The target is a Type II toxin-antitoxin system RelE/ParE family toxin from Dyadobacter.

Target sequence: MSYEIKWTPLAKDNYSETVSYIYDTWGEVSAEKFTDDLEASLKNRERFHFLGKPYALLPSVRELVLGKHQSLFYTVFENSVLILNLIDSRRKV

Starting nanobody, numbered sequentially along the chain: QVQLQESGGGLVQAGGSLRLSCAVSGSIFRGALLGWYRQAPGKQREFVASIFGEEYIEYRDSVKGRFTISRDNAKNTVYLQMNSLKPEDTAVYYCNAVQFTRNPRSGFNPYWGQGTQVTVSS

This is the structural model for those sequences.
Amino acid sequence: MSYEIKWTPLAKDNYSETVSYIYDTWGEVSAEKFTDDLEASLKNRERFHFLGKPYALLPSVRELVLGKHQSLFYTVFENSVLILNLIDSRRKV
Amino acid sequence: QVQLQESGGGLVQAGGSLRLSCAVSGSIFRGALLGWYRQAPGKQREFVASIFGEEYIEYRDSVKGRFTISRDNAKNTVYLQMNSLKPEDTAVYYCNAVQFTRNPRSGFNPYWGQGTQVTVSS
């Protein structure tokens, strides 16, 4: 069966801020492409299982590289994937 | 300043039980991915168990059914109840807390305790 995908509140907030940043910087088409590409990556059950590499010294955390500037951090529990954070290296702090 | 302090290690006979405790700085406890890792001499550190919130729990396959991770939010403490201990469980056990940040460049900060020795004799 497929994993159930869950988001922490922090991950949801950072996702929203990343979408807003992309929208404000490069416009609606770029923001829609980002959200569509992310949704496609998460819905690809087989791809999601094999794409994230665990950190060698912290294997409870996996990273999914979404593009040149974005990464999503997650962990796997039994039948669920919990998305812990999303970053964009171009965003200002 | 983030601090993790383990306790509860020791020498125990095979088949016995121990409970490890880790006190975690209150500033990061509630939002952290908390966990236990272990390292036997000459081996790589390996995952044992993790907990996020109250419902996201995962175990290394070899400890499922024998070990239980839990947390006490009032004491900012994560526990590892270890039952039916075997000689292969002998290791230094490390508490781990992974803080997730809103910093758009870093993503997370891991913190480690100094470790507590668990020795299981046959």
């Amino acid at each position: 069966m497929s994993y159930e995908i869950k988001w922490t509140p922090l991950a949801k907030d950072n996702y929203s801020e990343t979408v807003s940043y992309i929208y404000d910087t490069w416009g609606e088409v770029s923001a829609e492409k980002f959200t569509d590409d992310l949704e496609a990556s998460l819905k690809n059950r087989e791809r999601f299982h094999f794409l994230g590499k665990p950190y060698a010294l912290l294997p409870s955390v996996r990273e999914l590289v979404l593009g040149k500037h974005q990464s999503l951090f997650y962990t796997v529990f039994e039948n669920s994937v919990l998305i812990l954070n999303l970053i964009d290296s171009r965003r200002k702090v | 300043q983030v601090q993790l302090q383990e306790s509860g290690g020791g020498l125990v006979q095979a088949g016995g039980s121990l409970r490890l405790s880790c006190a975690v700085s209150g500033s990061i406890f509630r939002g952290a991915l908390l966990g236990w890792y272990r390292q036997a001499p000459g081996k790589q550190r390996e995952f044992v168990a993790s907990i996020f919130g109250e419902e996201y729990i995962e175990y290394r396959d070899s400890v499922k059914g024998r070990f239980t991770i839990s947390r006490d939010n009032a004491k900012n403490t994560v526990y590892l109840q270890m039952n039916s201990l075997k000689p292969e469980d002998t290791a230094v056990y490390y508490c781990n807390a992974v803080q997730f940040t809103r910093n758009p460049r870093s993503g997370f900060n891991p913190y480690w305790g100094q470790g507590t020795q668990v020795t299981v004799s046959s």

Every structure and effect on binding described here comes from computation rather than experiment.

Q: What happens when the binder changes F to Y at position 52 and F to P at position 100?

A: The pair is predicted to be strongly advantageous and is carried forward. In CDR2, Y52 still rests on target T8 and L82 but releases L84, which binder L33 picks up. In CDR3, P100 keeps target L10 and L84 and adds T8. Compact, rigid proline may fit this patch better than phenylalanine, though neither mutation can be credited alone.

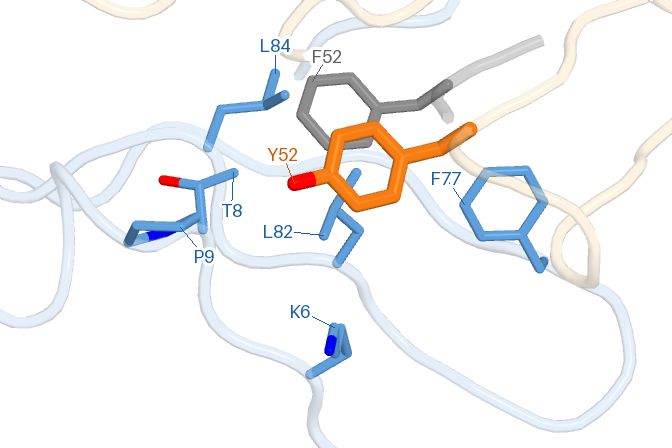
F to Y at position 52 near target T8 and L82, with the old side chain gray, the new one orange and target residues blue. The close-ups each come from a single predicted structure, whose polar contacts are dashed; a bond that most other predictions lack is treated as absent in the text.

Q: What about L to I at position 33 and Y to L at position 56?

A: This is predicted to be tolerated, roughly matching the best design so far, and is not kept. In CDR1, I33 adds target L82 to T75 and L84. In CDR2, L56 gives up a hydrogen bond to target E4 but also reaches L82, so gains and losses may cancel.

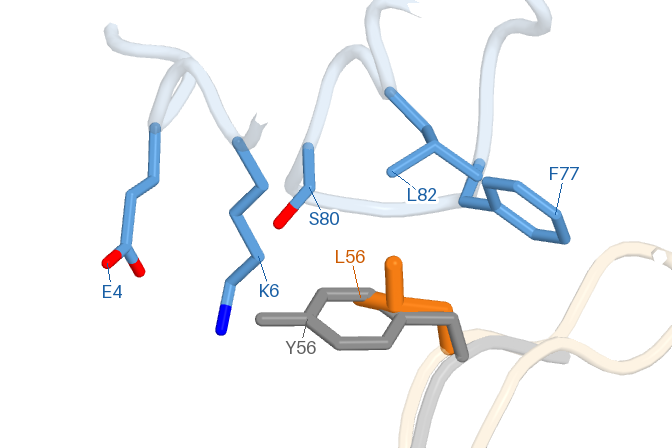
Y to L at position 56, beside target E4, K6, F77 and L82.

Q: How does CDR3 take N to R at position 96 and R to I at position 102?

A: The change is predicted to be severely damaging, leaving no reliable model of the complex. Binder R102 had offered a hydrogen bond to target N14 and a salt bridge to E17. Isoleucine can make neither, but the bulky new arginine at 96 could equally be responsible.

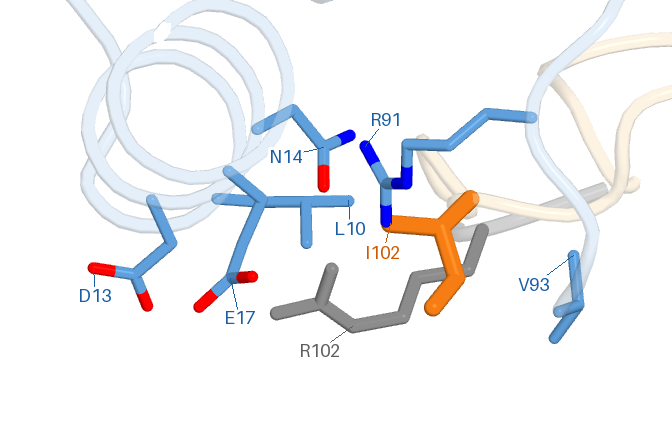
R to I at position 102, with target L10, N14 and E17.

Q: What follows from Y to N at position 52 and Y to D at position 56?

A: These mutations are predicted to be damaging. Binder D56 and E54 both gain salt bridges to target K6, while N52 leaves target T8 and L82 for F77. The new charge pairs apparently cannot make up for the packing of two aromatic rings.

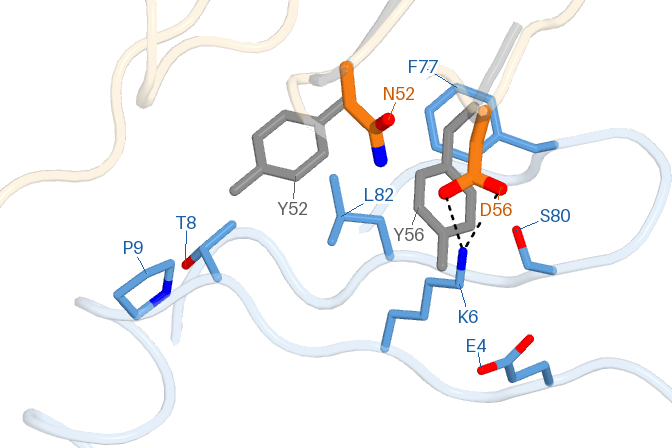
Y to N at position 52 and Y to D at position 56, near target K6, T8 and F77.

Q: And L to H at position 33 with R to F at position 102?

A: The prediction is severely damaging, and the binder cannot be placed with confidence. Polar histidine replaces a leucine that lay against target T75 and L84, while phenylalanine removes the charge that paired with target E17. Either could contribute.

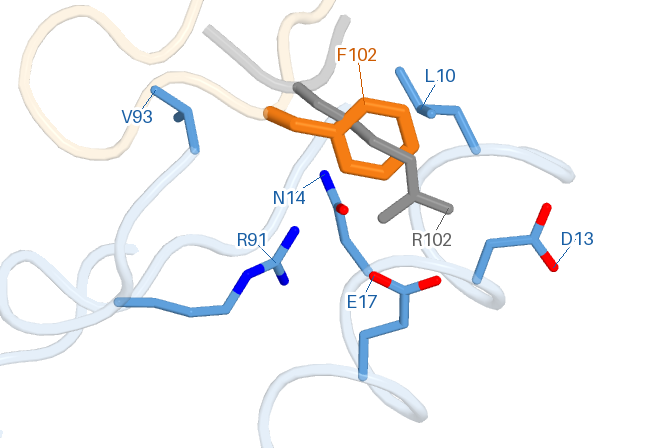
R to F at position 102, near target L10, E17 and R91.

Q: What comes of I to K at position 57, P to H at position 100 and F to L at position 108?

A: Together they are predicted to be highly damaging. Binder H100 loses proline's contacts with target T8 and L84, a plausible cost of putting a polar ring there. Binder L108 trades target L58 for L84, and position 57 only grazes target F77 with either side chain.

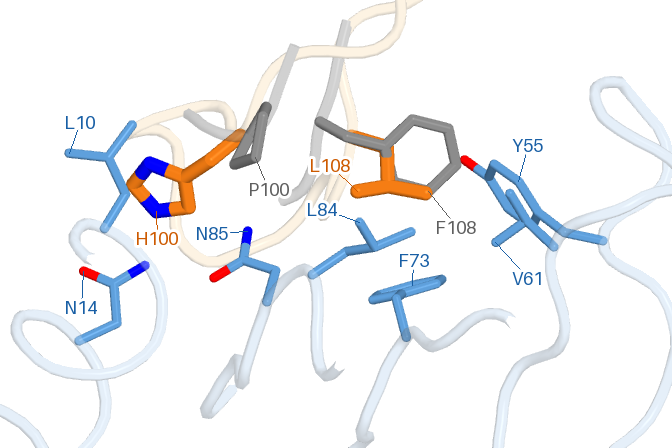
P to H at position 100 and F to L at position 108, among target L10, Y55, F73 and L84.

Q: How do E to G at position 58, P to F at position 100 and P to T at position 104 fare?

A: They are predicted to be damaging. Binder G58 loses a hydrogen bond to the backbone of target E78, F100 loses target L10, and T104 lets go of target V93. The backbone bond from binder T101 to target N85 also disappears, suggesting that removing two prolines unsettles CDR3.

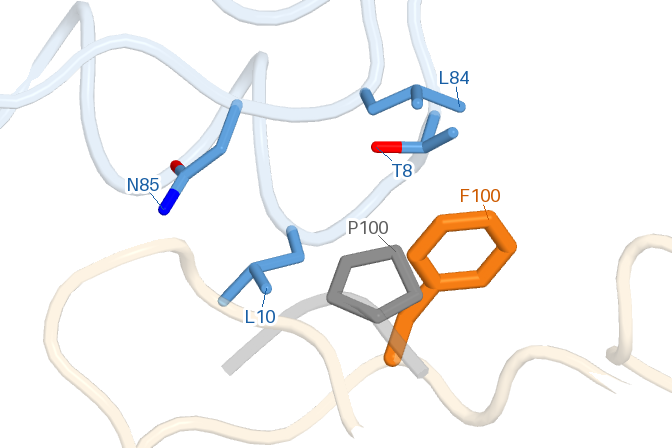
P to F at position 100, with target T8, L10 and L84.

Q: What is the effect of Y to D at position 52 and N to D at position 103?

A: It is predicted to be severely damaging, with no dependable bound structure. Binder N103 had hardly met the target, so the likelier cause is a charge replacing the ring that covered target T8 and L82.

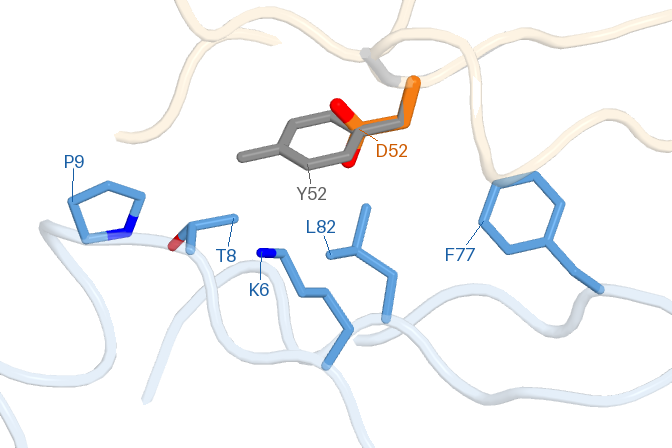
Y to D at position 52, overlaid on the earlier design's pose near target T8 and L82.

Q: What if CDR3 takes T to M at position 101, R to T at position 102 and G to V at position 107?

A: This trial is predicted to be severely damaging and yields no trustworthy complex. Binder T101 and G107 had both bonded to target N85 through their backbones. Branched valine may distort that part of the loop, although the three effects cannot be separated.

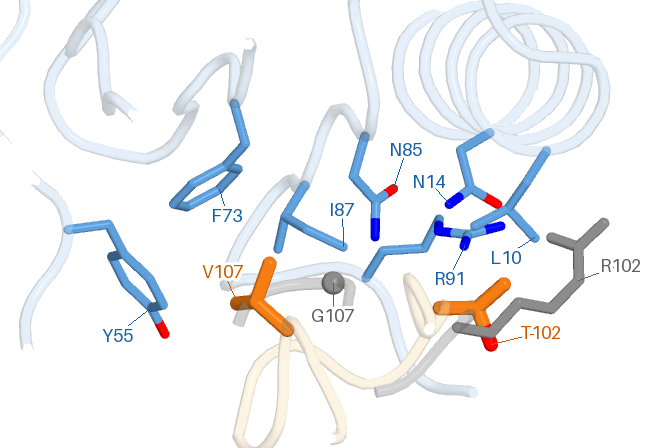
R to T at position 102 and G to V at position 107, near target N14, F73 and N85.

Q: How about Y to L at position 56 with F to L at position 108?

A: The combination is predicted to be advantageous and becomes the best design so far. Binder L56 keeps target K6 and F77 while exchanging E4 and S80 for L82. Binder L108 keeps target Y55 and F73 while exchanging L58 and V61 for L84. Leucines may nestle better against these hydrophobic strands. Both appeared in discarded trials, so accompanying mutations matter.

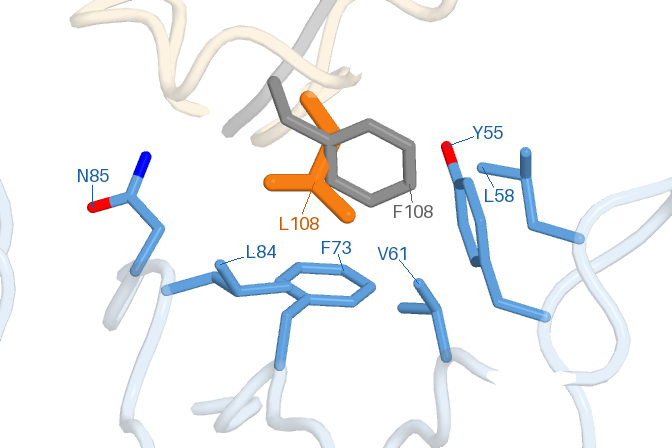
F to L at position 108, among target Y55, F73 and L84.

Q: What do R to E at position 102 and G to R at position 107 do?

A: They are predicted to be damaging. Binder R107 keeps its backbone bond to target N85 and adds Y55 and F73, but E102 loses the salt bridge to target E17. An acid near that glutamate may be unwelcome, and binder L56 also slips off target L82.

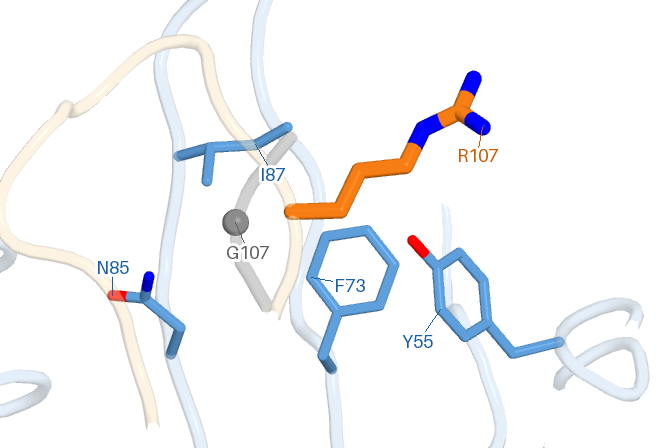
G to R at position 107, beside target Y55, F73 and N85.

Q: What about L to I at position 33 and E to L at position 58?

A: This pair is predicted to be damaging. Binder I33 swaps target T75 for L82, and binder L58 stays on target F77 but cannot hydrogen bond to the E78 backbone. These small shifts do not clearly explain the result.

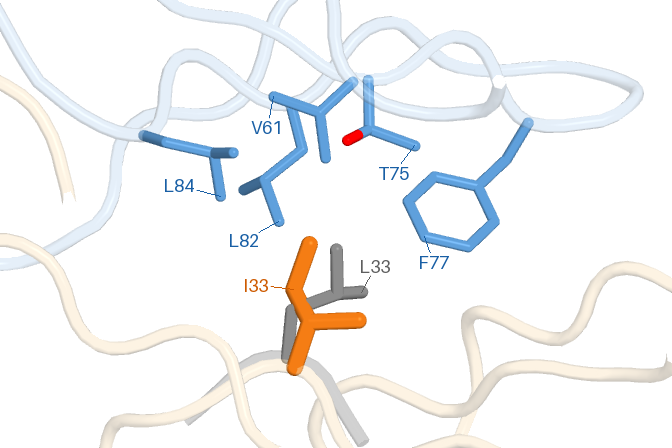
L to I at position 33, near target T75, L82 and L84.

Q: And E to L at position 58 with P to F at position 100?

A: The outcome is predicted to be highly damaging. The bond to target E78 goes again, and binder F100 trades target L10 and N85 for T8. Binder L108 also loses target L84, so the larger ring may be displacing its neighbors.

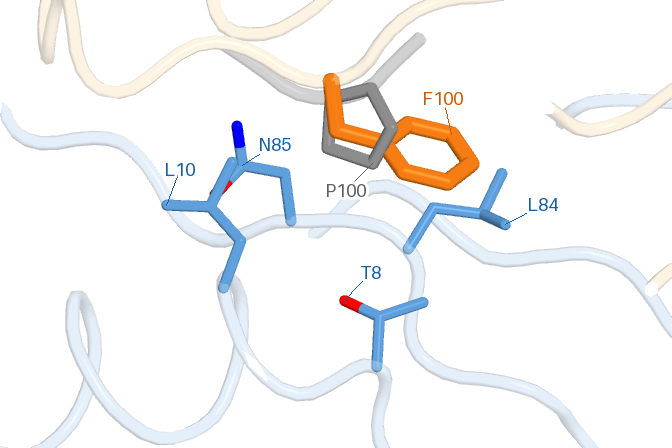
P to F at position 100, beside target T8, L10, L84 and N85.

Q: How does the binder respond to T to N at position 101 and G to A at position 107?

A: The pair is predicted to be tolerated, and the best design so far stands. Both backbone bonds to target N85 survive, and A107 adds a contact with target F73. Backbone geometry seems to matter more here than these modest side-chain differences.

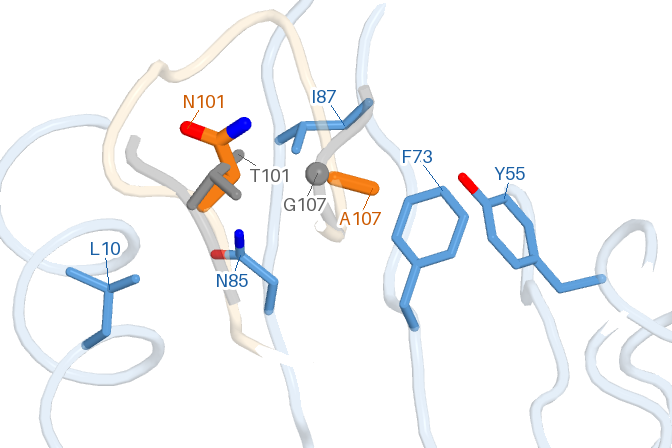
T to N at position 101 and G to A at position 107, around target F73 and N85.

Q: What happens with R to V at position 102 and L to V at position 108?

A: These are predicted to be tolerated, with no real change, and are not adopted. Binder V108 retains target Y55, F73 and L84. Binder V102 still touches target L10 but loses E17, which suggests that the salt bridge is dispensable.

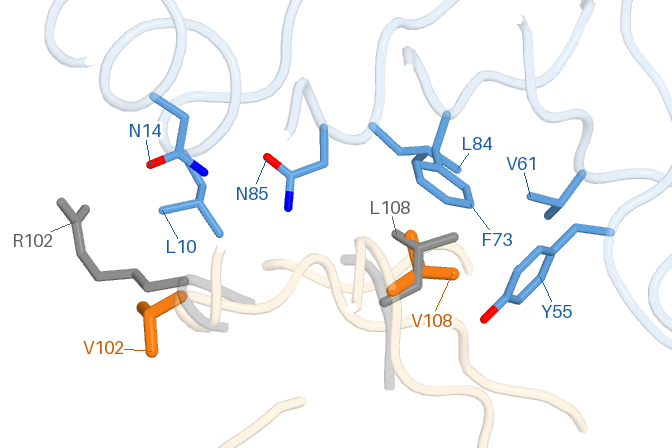
R to V at position 102 and L to V at position 108, with target L10, Y55 and F73.

Q: What results from L to V at position 33, L to Y at position 56 and N to Y at position 103?

A: The trio is predicted to be highly damaging. The shorter binder V33 loses target T75, Y56 loses target L82, and Y103 merely brushes target I87. Binder P104 also leaves target V93, so several small packing losses may add up.

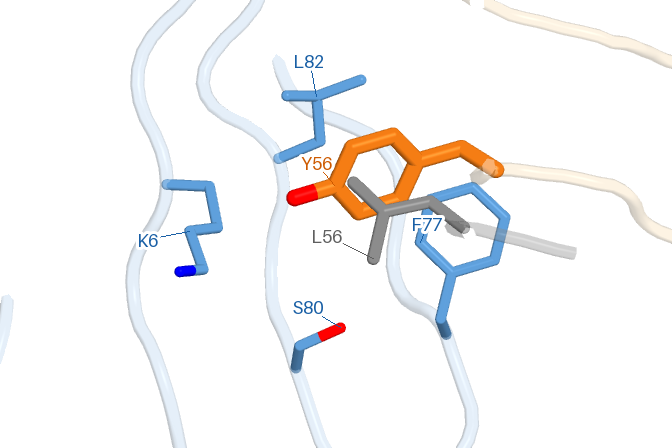
L to Y at position 56, near target K6, F77 and L82.

Q: How do I to K at position 57, E to L at position 58 and P to I at position 110 fare?

A: They are predicted to be advantageous, and all three are kept. In CDR3, I110 holds target L58 and adds Y55. Binder K57 remains at the fringe, and binder L58 rests on target F77 without the E78 bond. Since those two mutations previously appeared in damaging combinations, the added hydrophobic contact at 110 is a plausible but unproven source of the gain.

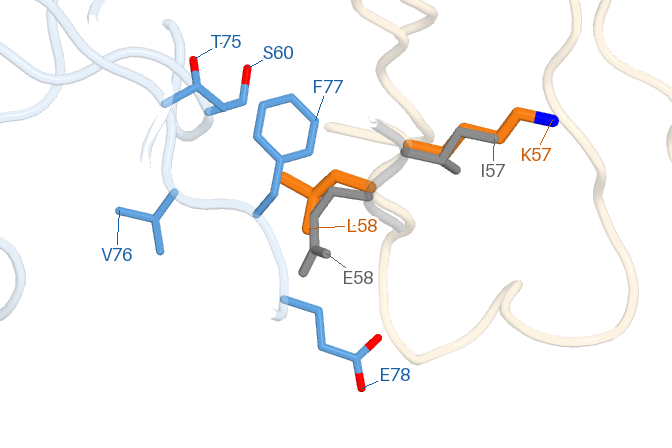
I to K at position 57 and E to L at position 58, near target F77 and E78.

The best design overall is predicted to bind far better than the start and has a confidently modelled interface. It carries Y52, L56, K57, L58, P100, L108 and I110.

Final sequence: QVQLQESGGGLVQAGGSLRLSCAVSGSIFRGALLGWYRQAPGKQREFVASIYGEELKLYRDSVKGRFTISRDNAKNTVYLQMNSLKPEDTAVYYCNAVQPTRNPRSGLNIYWGQGTQVTVSS

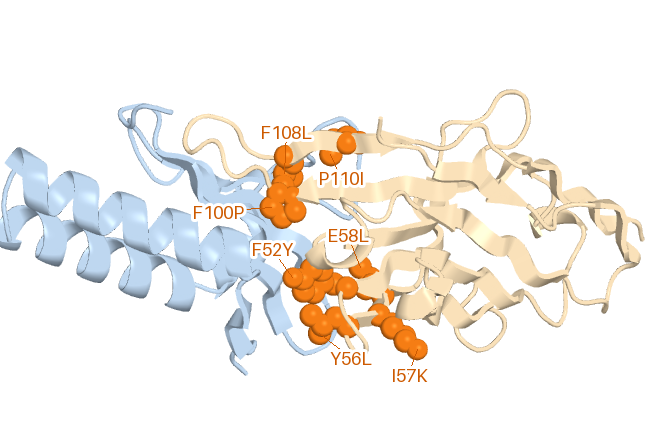
The whole final complex, with the target pale blue, the binder pale orange and side chains that differ from the start as orange spheres.

The predictions favor a binder that covers this target's hydrophobic strands with well-fitted, mostly nonpolar side chains. That means an aromatic ring at 52 on target T8 and L82, leucine at 56 on target F77 and L82, and leucine at 33 and proline at 100 on target L84. Leucine or valine at 108 and isoleucine at 110 suit the patch around target Y55. Framework Y37, F47 and W112, never varied here, cover the target loop from L58 to S60.

They also favor preserving the backbone bonds from binder 101 and 107 to target N85, with glycine or alanine at 107, and keeping binder P104 against target V93. The salt bridge at 102 appears optional. Small polar or acidic residues at 52, histidine at 33, larger rings at 100 and bulky residues at 107 are best avoided, bearing in mind that each was tried only alongside other mutations.